# An antibody Fv against a cytochrome b5 heme-binding domain

A tyrosine on a loop, near helices bearing aromatic residues and lysines, marked the site studied here. The target was a cytochrome b5 heme-binding domain-containing protein from flowering plants (Mesangiospermae). Every structure and outcome below was computed, and none was measured.

Target sequence: MDLTPQQLIQFNGSDPSKPIYVAINGRIYDVTAGKSFYGPGGAYAMFAGKDASRALAKMSKNEEDICPNLDGLSEKEMDVLNDWVKKFEAKYPVVGRVVS

Starting antibody Fv: VH: EVQLVQSGAEVKKPGESLKISCKGSGYSFTDYWIAWVRQMPGKGLEWMGMIYPWDSYTRYSPSFQGQVTISADKSITTAYLQWSSLKASDTAMYYCAREDLKHGQSLAYWGQGTLVTVSS VL: DIVMTQTPLSSPVTLGQPASISCRSSQSLEDLLLDTFLSWLQQRPGQPPRLLIYKASSRASGVPDRFSGSGAGTDFTLKISRVEAEDVGVYYCMQNNDVPITFGGGTKVEIK

Folding the sequences together gives this model.
């Protein structure tokens, strides 16, 4: 399924009837199984309903880095992002893509 | 002060149903996961599952999936563990515990335990 | 499931002497961004477990500084610098990096 960034926000865990999604490198992962971390009260709740690509590449929880923008990232930071994508692919189902 | 107070000890026969409770106080009950942990006599700790009381979202250990039901009633700040049909092998101490992952603390607060004895 | 292996199973120790407990995970608990949710619990005789150490090396509130945790990846250690009579009990490592939450088999500390 394809979601805009505005639609993606609705899957941030605030509505308990909905799954929790995190987008990475354009792919949407259903992280509901990880709700203890990504849902309300979790250590990584700031990523829920958002594109975490830049934040994961930079190993950052700063709000300014919670976005899809990969401009200016080093080769090392891109490798870190790719390692995160591998981890998410292993743990969580892909349910769609982010579209404009 | 955060407290988890569990229901009293139970003596049951195989085949009987049981529901034990864990009442939380001194904190916002719906903001934190509650886990259930089994300790068989003379044995270690086993995580059974956990519940987020806000929406009753529940995760089970594969070993306990379908064997027990974890539930919560947020109006009385209480989590429950229940069996529809007890077995002698269910004889154990059962603990509830609260997560605090915002502060990096898994199972930070524990109840006093509920001893369940199942014998004919 | 992540398997947690503790050694030794029993650690008899002379009062005032150090004790060291090892915990090894079947998978790395180190992620690039995620915290390491490796904990140590203490269970005194007849009591519920008590959180002692969280995030591998942080002491929980009220825990004496003679307790220290260390390690990363797959190998973790709990040390008691000078064992006191009140330290008798069983110690468990625990991971919450992945569900299901899993515990080590426990290490019994006792005074000899």
């Amino acid at each position: 399924m394809d979601l805009t960034p505005q639609q993606l926000i609705q899957f941030n865990g605030s509505d308990p009837s909905k799954p929790i999604y995190v987008a990475i490198n354009g792919r949407i992962y259903d992280v509901t199984a990880g709700k203890s971390f990504y849902g309300p009260g979790g250590a990584y709740a700031m990523f829920a309903g958002k594109d975490a690509s830049r934040a994961l590449a930079k190993m950052s929880k700063n709000e300014e880095d919670i976005c899809p923008n990969l401009d200016g990232l080093s080769e090392k930071e891109m490798d870190v992002l790719n390692d995160w994508v591998k981890k998410f692919e292993a743990k969580y189902p892909v349910v769609g893509r982010v579209v404009s | 002060e955060v407290q988890l107070v569990q229901s009293g000890a139970e003596v049951k026969k195989p085949g009987e149903s049981l529901k034990i409770s864990c009442k939380g106080s001194g904190y916002s009950f719906t903001d934190y996961w509650i886990a259930w942990v089994r300790q068989m006599p003379g044995k270690g700790l086993e995580w059974m599952g956990m519940i987020y009381p806000w929406d009753s979202y529940t995760r089970y250990s594969p070993s306990f999936q379908g064997q027990v039901t974890i539930s919560a009633d947020k109006s009385i700040t209480t989590a429950y563990l229940q069996w529809s049909s007890l077995k002698a092998s269910d004889t154990a101490m059962y603990y509830c515990a609260r997560e605090d992952l915002k502060h990096g603390q898994s199972l930070a607060y524990w109840g006093q335990g509920t001893l369940v004895t199942v014998s004919s | 499931d992540i398997v947690m292996t503790q050694t030794p199973l029993s650690s008899p120790v002379t009062l005032g002497q150090p004790a060291s407990i090892s915990c090894r995970s079947s998978q790395s608990l180190e992620d690039l961004l995620l915290d390491t949710f490796l904990s140590w619990l203490q269970q005194r005789p007849g009591q519920p477990p008590r959180l002692l150490i969280y995030k591998a090396s942080s002491r929980a509130s009220g825990v004496p500084d003679r307790f220290s945790g260390s390690g990363a990846g797959t190998d973790f250690t709990l040390k008691i610098s000078r064992v006191e009579a009140e330290d008798v009990g069983v110690y468990y490592c625990m991971q919450n990096n992945d569900v299901p939450i899993t515990f080590g088999g426990g290490t019994k500390v006792e005074i000899k």

The prefixes H: and L: mark the antibody's heavy and light chains, each numbered sequentially; target residues carry no prefix.

## Leucine at H:99 and L:30, proline at H:101

The first candidate had leucine in place of H:Glu99 and proline in place of H:Leu101, both in CDR-H3, and leucine in place of L:Glu30 in CDR-L1. By the score, it was superior to the start, which could not be placed reliably on the target.

H:Pro101 rested against Gly41, H:Leu99 grazed Ser36, and L:Leu30 had no lasting contact. Stiffening the loop or removing negative charge may have helped, but the effects could not be separated. All three mutations were carried forward.

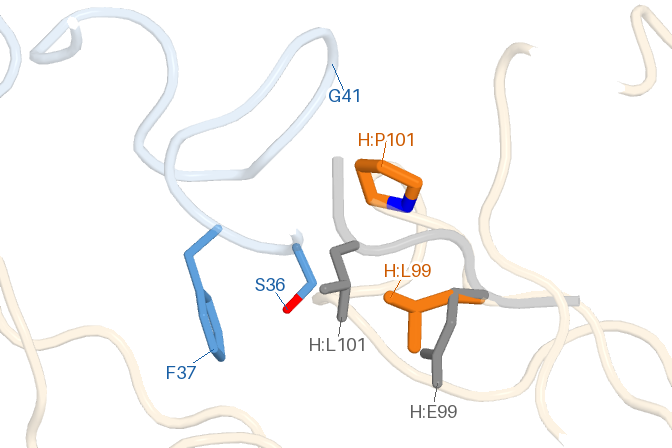
Proline in place of H:Leu101 and leucine in place of H:Glu99, with old side chains gray, new ones orange, and target Ser36, Phe37 and Gly41 blue. Only one of the repeated predictions is pictured each time, with dashes for its possible hydrogen bonds; some don't hold up in repeat predictions, and the text doesn't count them.

## Valine at L:98

Valine in place of L:Asp98, in CDR-L3, made binding far less likely, by the model, than for the best design so far. The aspartate had formed a salt bridge with Lys91, on a target helix. Valine cannot pair with a charge, and no dependable binding arrangement emerged, suggesting that the bridge helped anchor the antibody.

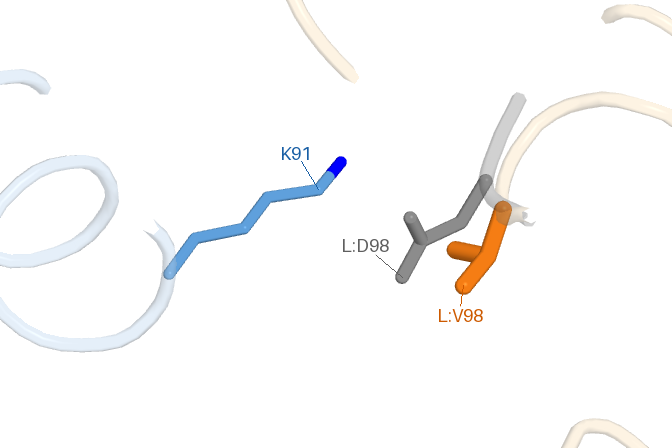
Valine in place of L:Asp98, shown with target Lys91.

## Serine at L:31

With serine in place of L:Asp31, in CDR-L1, the modelled interaction became much stronger. Aspartate had only brushed Tyr44 and Trp84, whereas serine hydrogen-bonded to Tyr44, the loop tyrosine. L:Leu32 gained packing against Phe47, and L:Asn96 against target Phe37, although L:Asp35 lost its salt bridge to Lys61.

A small, neutral hydroxyl group probably suited these aromatic surroundings better than a carboxylate, which is costly to strip of water. The serine was kept.

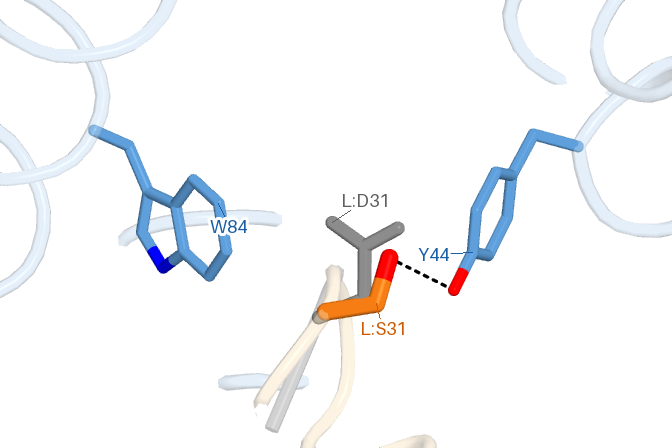
Serine in place of L:Asp31, with target Tyr44 and Trp84.

## Valine at L:32

A candidate with valine in place of L:Leu32 was inferior by the score to the serine-bearing design. Leucine had nestled among Tyr38, Tyr44, Phe47, Leu56, Trp84 and Phe88. Valine retained the backbone hydrogen bond to Tyr44 but lost Tyr38, Phe47 and Leu56, apparently being too short to fill this hydrophobic pocket.

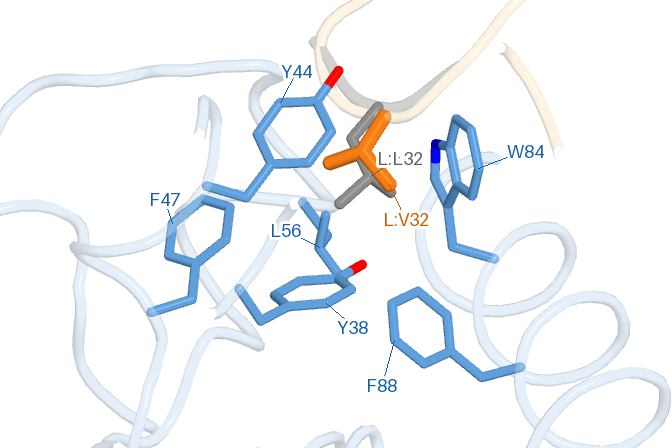
Valine in place of L:Leu32, among target Tyr38, Tyr44, Phe47, Leu56, Trp84 and Phe88.

## Tryptophan at L:35

Tryptophan in place of L:Asp35, further along CDR-L1, greatly weakened the modelled interaction. A hydrogen bond to Tyr44 gave way to packing against Ala43, and L:Asn96 parted from target Phe37. Contact with a small alanine was probably poor compensation for the polar bond.

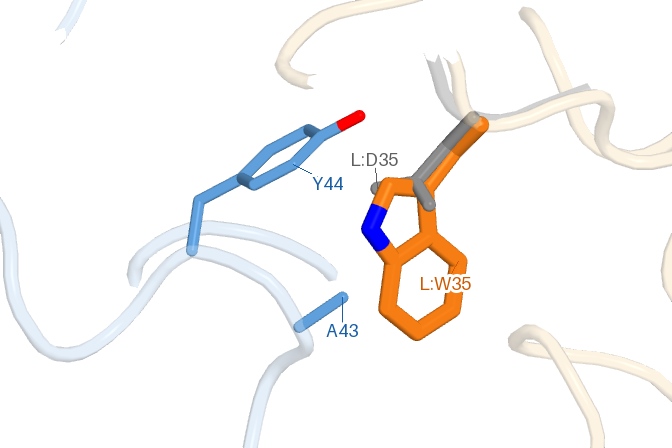
Tryptophan in place of L:Asp35, with target Ala43 and Tyr44.

## Leucine at L:37

With leucine in place of L:Phe37, also in CDR-L1, the antibody was far less likely to bind, by the model. The phenylalanine had touched both Phe37 and Tyr44 of the target; leucine reached only the former. Spanning them seemed to require a broad ring as well as hydrophobicity.

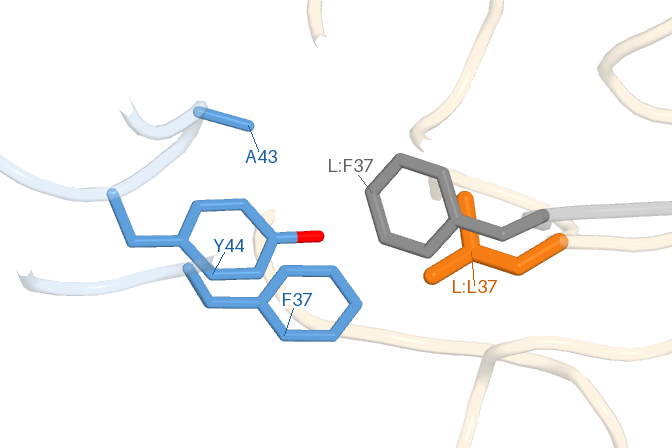
Leucine in place of L:Phe37, with target Phe37, Ala43 and Tyr44.

## Glutamate at L:31

Glutamate in place of L:Ser31 proved far inferior by the score. It lay against Tyr44 and formed a salt bridge with Lys91, but the hydrogen bond to Tyr44 disappeared, and L:Leu32 lost Phe47. The new charge pair apparently could not offset a poorer fit beside the pocket.

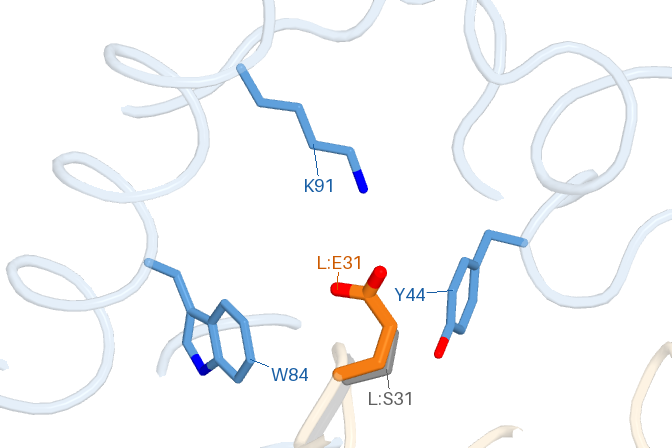
Glutamate in place of L:Ser31, with target Tyr44, Trp84 and Lys91.

## Glutamine at H:59, tyrosine at H:105, arginine at L:31

This candidate combined glutamine in place of H:Arg59 (CDR-H2), tyrosine in place of H:Gln105 (CDR-H3) and arginine in place of L:Ser31. The modelled interaction weakened.

H:Gln59 preserved a hydrogen bond to the Ala33 backbone but lost the packing there. H:Tyr105 kept the bond to the Ser36 backbone, added one to that of Ala43, and packed more widely. L:Arg31 gave up the Tyr44 hydrogen bond and brought positive charge near Lys91, while other light-chain contacts with target Phe37, Tyr44 and Phe47 lapsed. Repulsion may have contributed, though no single mutation could be blamed.

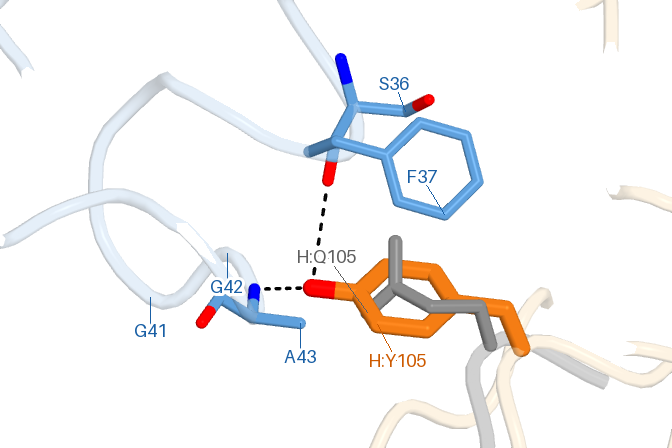
Tyrosine in place of H:Gln105, with target Ser36, Phe37, Gly41, Gly42 and Ala43.

## Phenylalanine at H:105

Phenylalanine in place of H:Gln105 left the modelled interaction much weaker. Glutamine had hydrogen-bonded to the Ser36 backbone while lying against target Phe37 and Ala43. The ring met only Gly42 and Ala43; L:Phe37 also lost Tyr44, and L:Asn96 lost target Phe37. Unlike glutamine or tyrosine, phenylalanine has no polar group to offer the backbone, which may explain the decline.

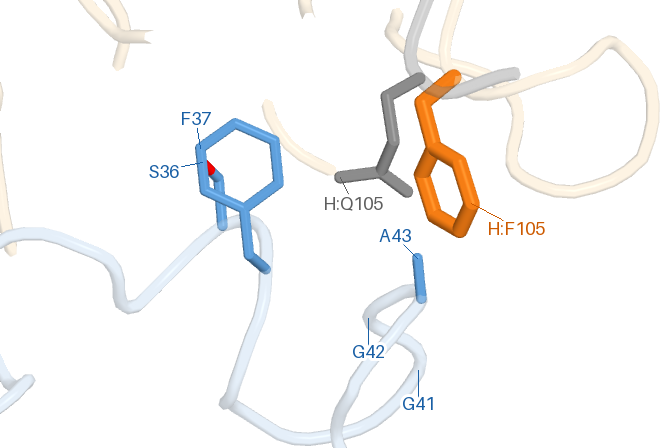
Phenylalanine in place of H:Gln105, with target Ser36, Phe37, Gly42 and Ala43.

## Methionine at L:35

By the score, methionine in place of L:Asp35 was inferior to the best design so far. It touched Tyr44 without the hydrogen bond; L:Phe37 gained Ala43, while L:Asn96 lost target Phe37. As with tryptophan, packing seemed an inadequate substitute for the bond, although the flexible methionine cost less.

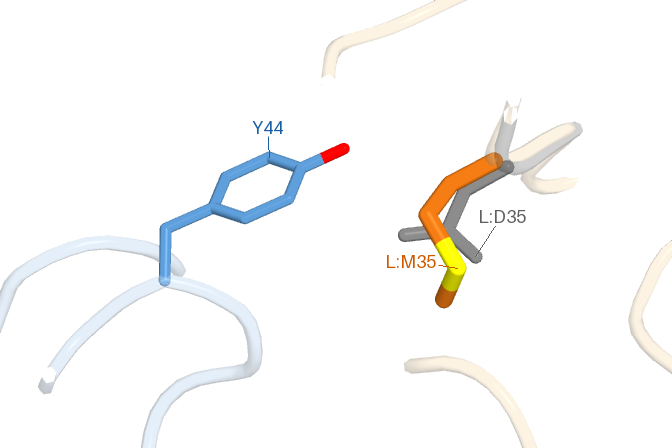
Methionine in place of L:Asp35, with target Tyr44.

## Tryptophan at L:98

Binding was far less likely, by the model, with tryptophan in place of L:Asp98. The indole lay against Lys87 and Lys91, but the salt bridge was gone, as was the L:Asn96 contact with target Phe37. A backbone hydrogen bond between L:Val99 and Lys91 and a renewed bridge from L:Asp35 to Lys61 did not compensate. Like the valine result, this pointed to a need for negative charge here.

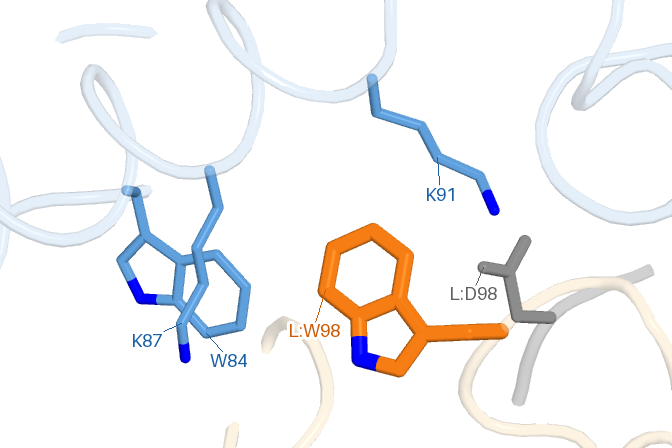
Tryptophan in place of L:Asp98, with target Trp84, Lys87 and Lys91.

## Serine at H:54, glycine at H:105, phenylalanine at L:32

Serine in place of H:Trp54 (CDR-H2), glycine in place of H:Gln105 and phenylalanine in place of L:Leu32 together gave a candidate far inferior by the score. Its position on the target was too uncertain for new contacts to explain why. The tryptophan had only skimmed Pro16, so losing the glutamine's hydrogen bond or crowding the leucine's pocket seemed likelier causes.

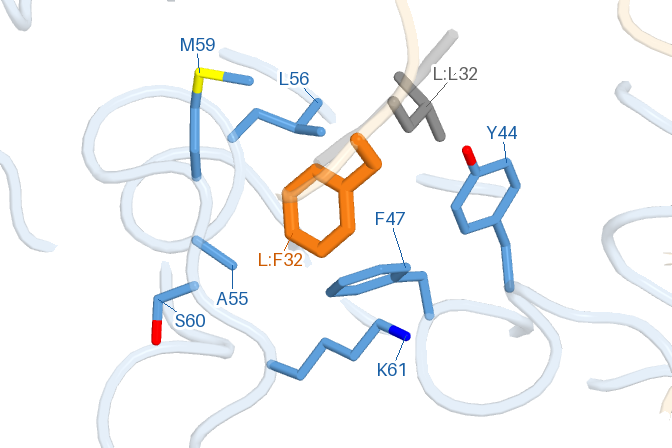
Phenylalanine in place of L:Leu32, with target residues including Tyr44, Phe47, Leu56 and Met59.

## Isoleucine at L:31

The modelled interaction weakened sharply with isoleucine in place of L:Ser31. Nonpolar contact replaced the hydrogen bond to Tyr44, L:Leu33 lost its hold on that ring, and L:Asn96 left target Phe37. The bridge from L:Asp35 to Lys61 returned, again in an inferior design. Removing charge at L:31 was thus apparently insufficient; serine's small size and hydroxyl group probably mattered too.

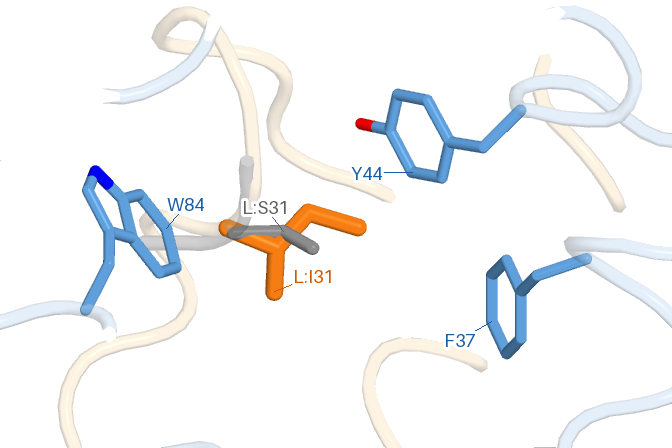
Isoleucine in place of L:Ser31, with target Phe37, Tyr44 and Trp84.

## Tyrosine at H:55, arginine at H:57, valine at L:37

A candidate carrying tyrosine in place of H:Asp55, arginine in place of H:Tyr57 and valine in place of L:Phe37 was far less likely to bind, by the model, and yielded no trustworthy complex.

In CDR-H2, the aspartate had touched Pro16 and paired with Lys35, while the tyrosine had lain along Thr32 and Lys35 and hydrogen-bonded to the Thr32 backbone. The mutations removed an acid and added a base near that lysine, and took away the ring spanning target Phe37 and Tyr44. Any of these could have been responsible.

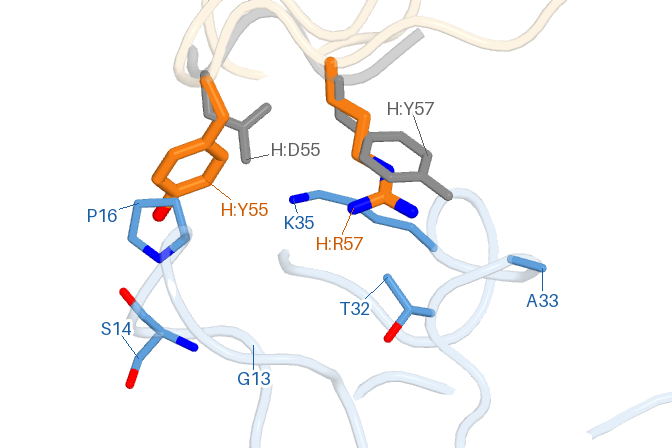
Tyrosine in place of H:Asp55 and arginine in place of H:Tyr57, overlaid on the earlier design's pose, with target Pro16, Thr32, Ala33 and Lys35.

## Glutamate at L:99

Glutamate in place of L:Val99, in CDR-L3, was superior by the score and was kept. Valine had made no persistent contact, and glutamate only brushed Ala33, so direct contacts did not explain the gain. Elsewhere, H:Gln105 added a hydrogen bond to the Ala43 backbone, perhaps reflecting a small shift in how the antibody sat.

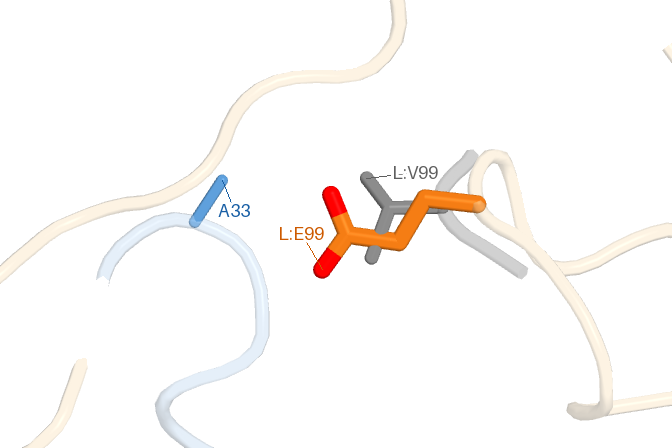
Glutamate in place of L:Val99, with target Ala33.

## The resulting design and the target's preferences

This last candidate was the best overall, far superior to the start by the score. It carried H:Leu99, H:Pro101, L:Leu30, L:Ser31 and L:Glu99.

Final sequence: VH: EVQLVQSGAEVKKPGESLKISCKGSGYSFTDYWIAWVRQMPGKGLEWMGMIYPWDSYTRYSPSFQGQVTISADKSITTAYLQWSSLKASDTAMYYCARLDPKHGQSLAYWGQGTLVTVSS VL: DIVMTQTPLSSPVTLGQPASISCRSSQSLLSLLLDTFLSWLQQRPGQPPRLLIYKASSRASGVPDRFSGSGAGTDFTLKISRVEAEDVGVYYCMQNNDEPITFGGGTKVEIK

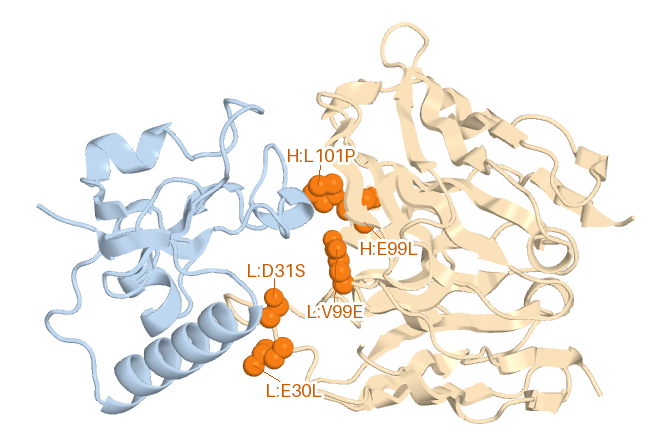
The whole final complex, with the target pale blue, the antibody pale orange and side chains that differ from the start as orange spheres.

The predictions favored a CDR-L1 fitted closely around Tyr44: serine at L:31 and aspartate at L:35 for hydrogen bonds, leucine at L:32 to fill the hydrophobic pocket, and an aromatic ring at L:37. L:Leu33 and L:Leu34, never varied, extended the packing to Met59.

Around this core, they favored aspartate at L:98 opposite Lys91, glutamate over valine at L:99, and glutamine at H:105 to bond with the Ser36 and Ala43 backbone. H:Trp33, H:Tyr52, H:Asp55 and H:Tyr57 surrounded Lys35 with rings and a countercharge, though none was tested alone.

By the model, the changes to avoid were trading these polar bonds for hydrophobic bulk, shrinking L:32 or L:37, and placing a larger or charged residue at L:31, even one that gained a salt bridge.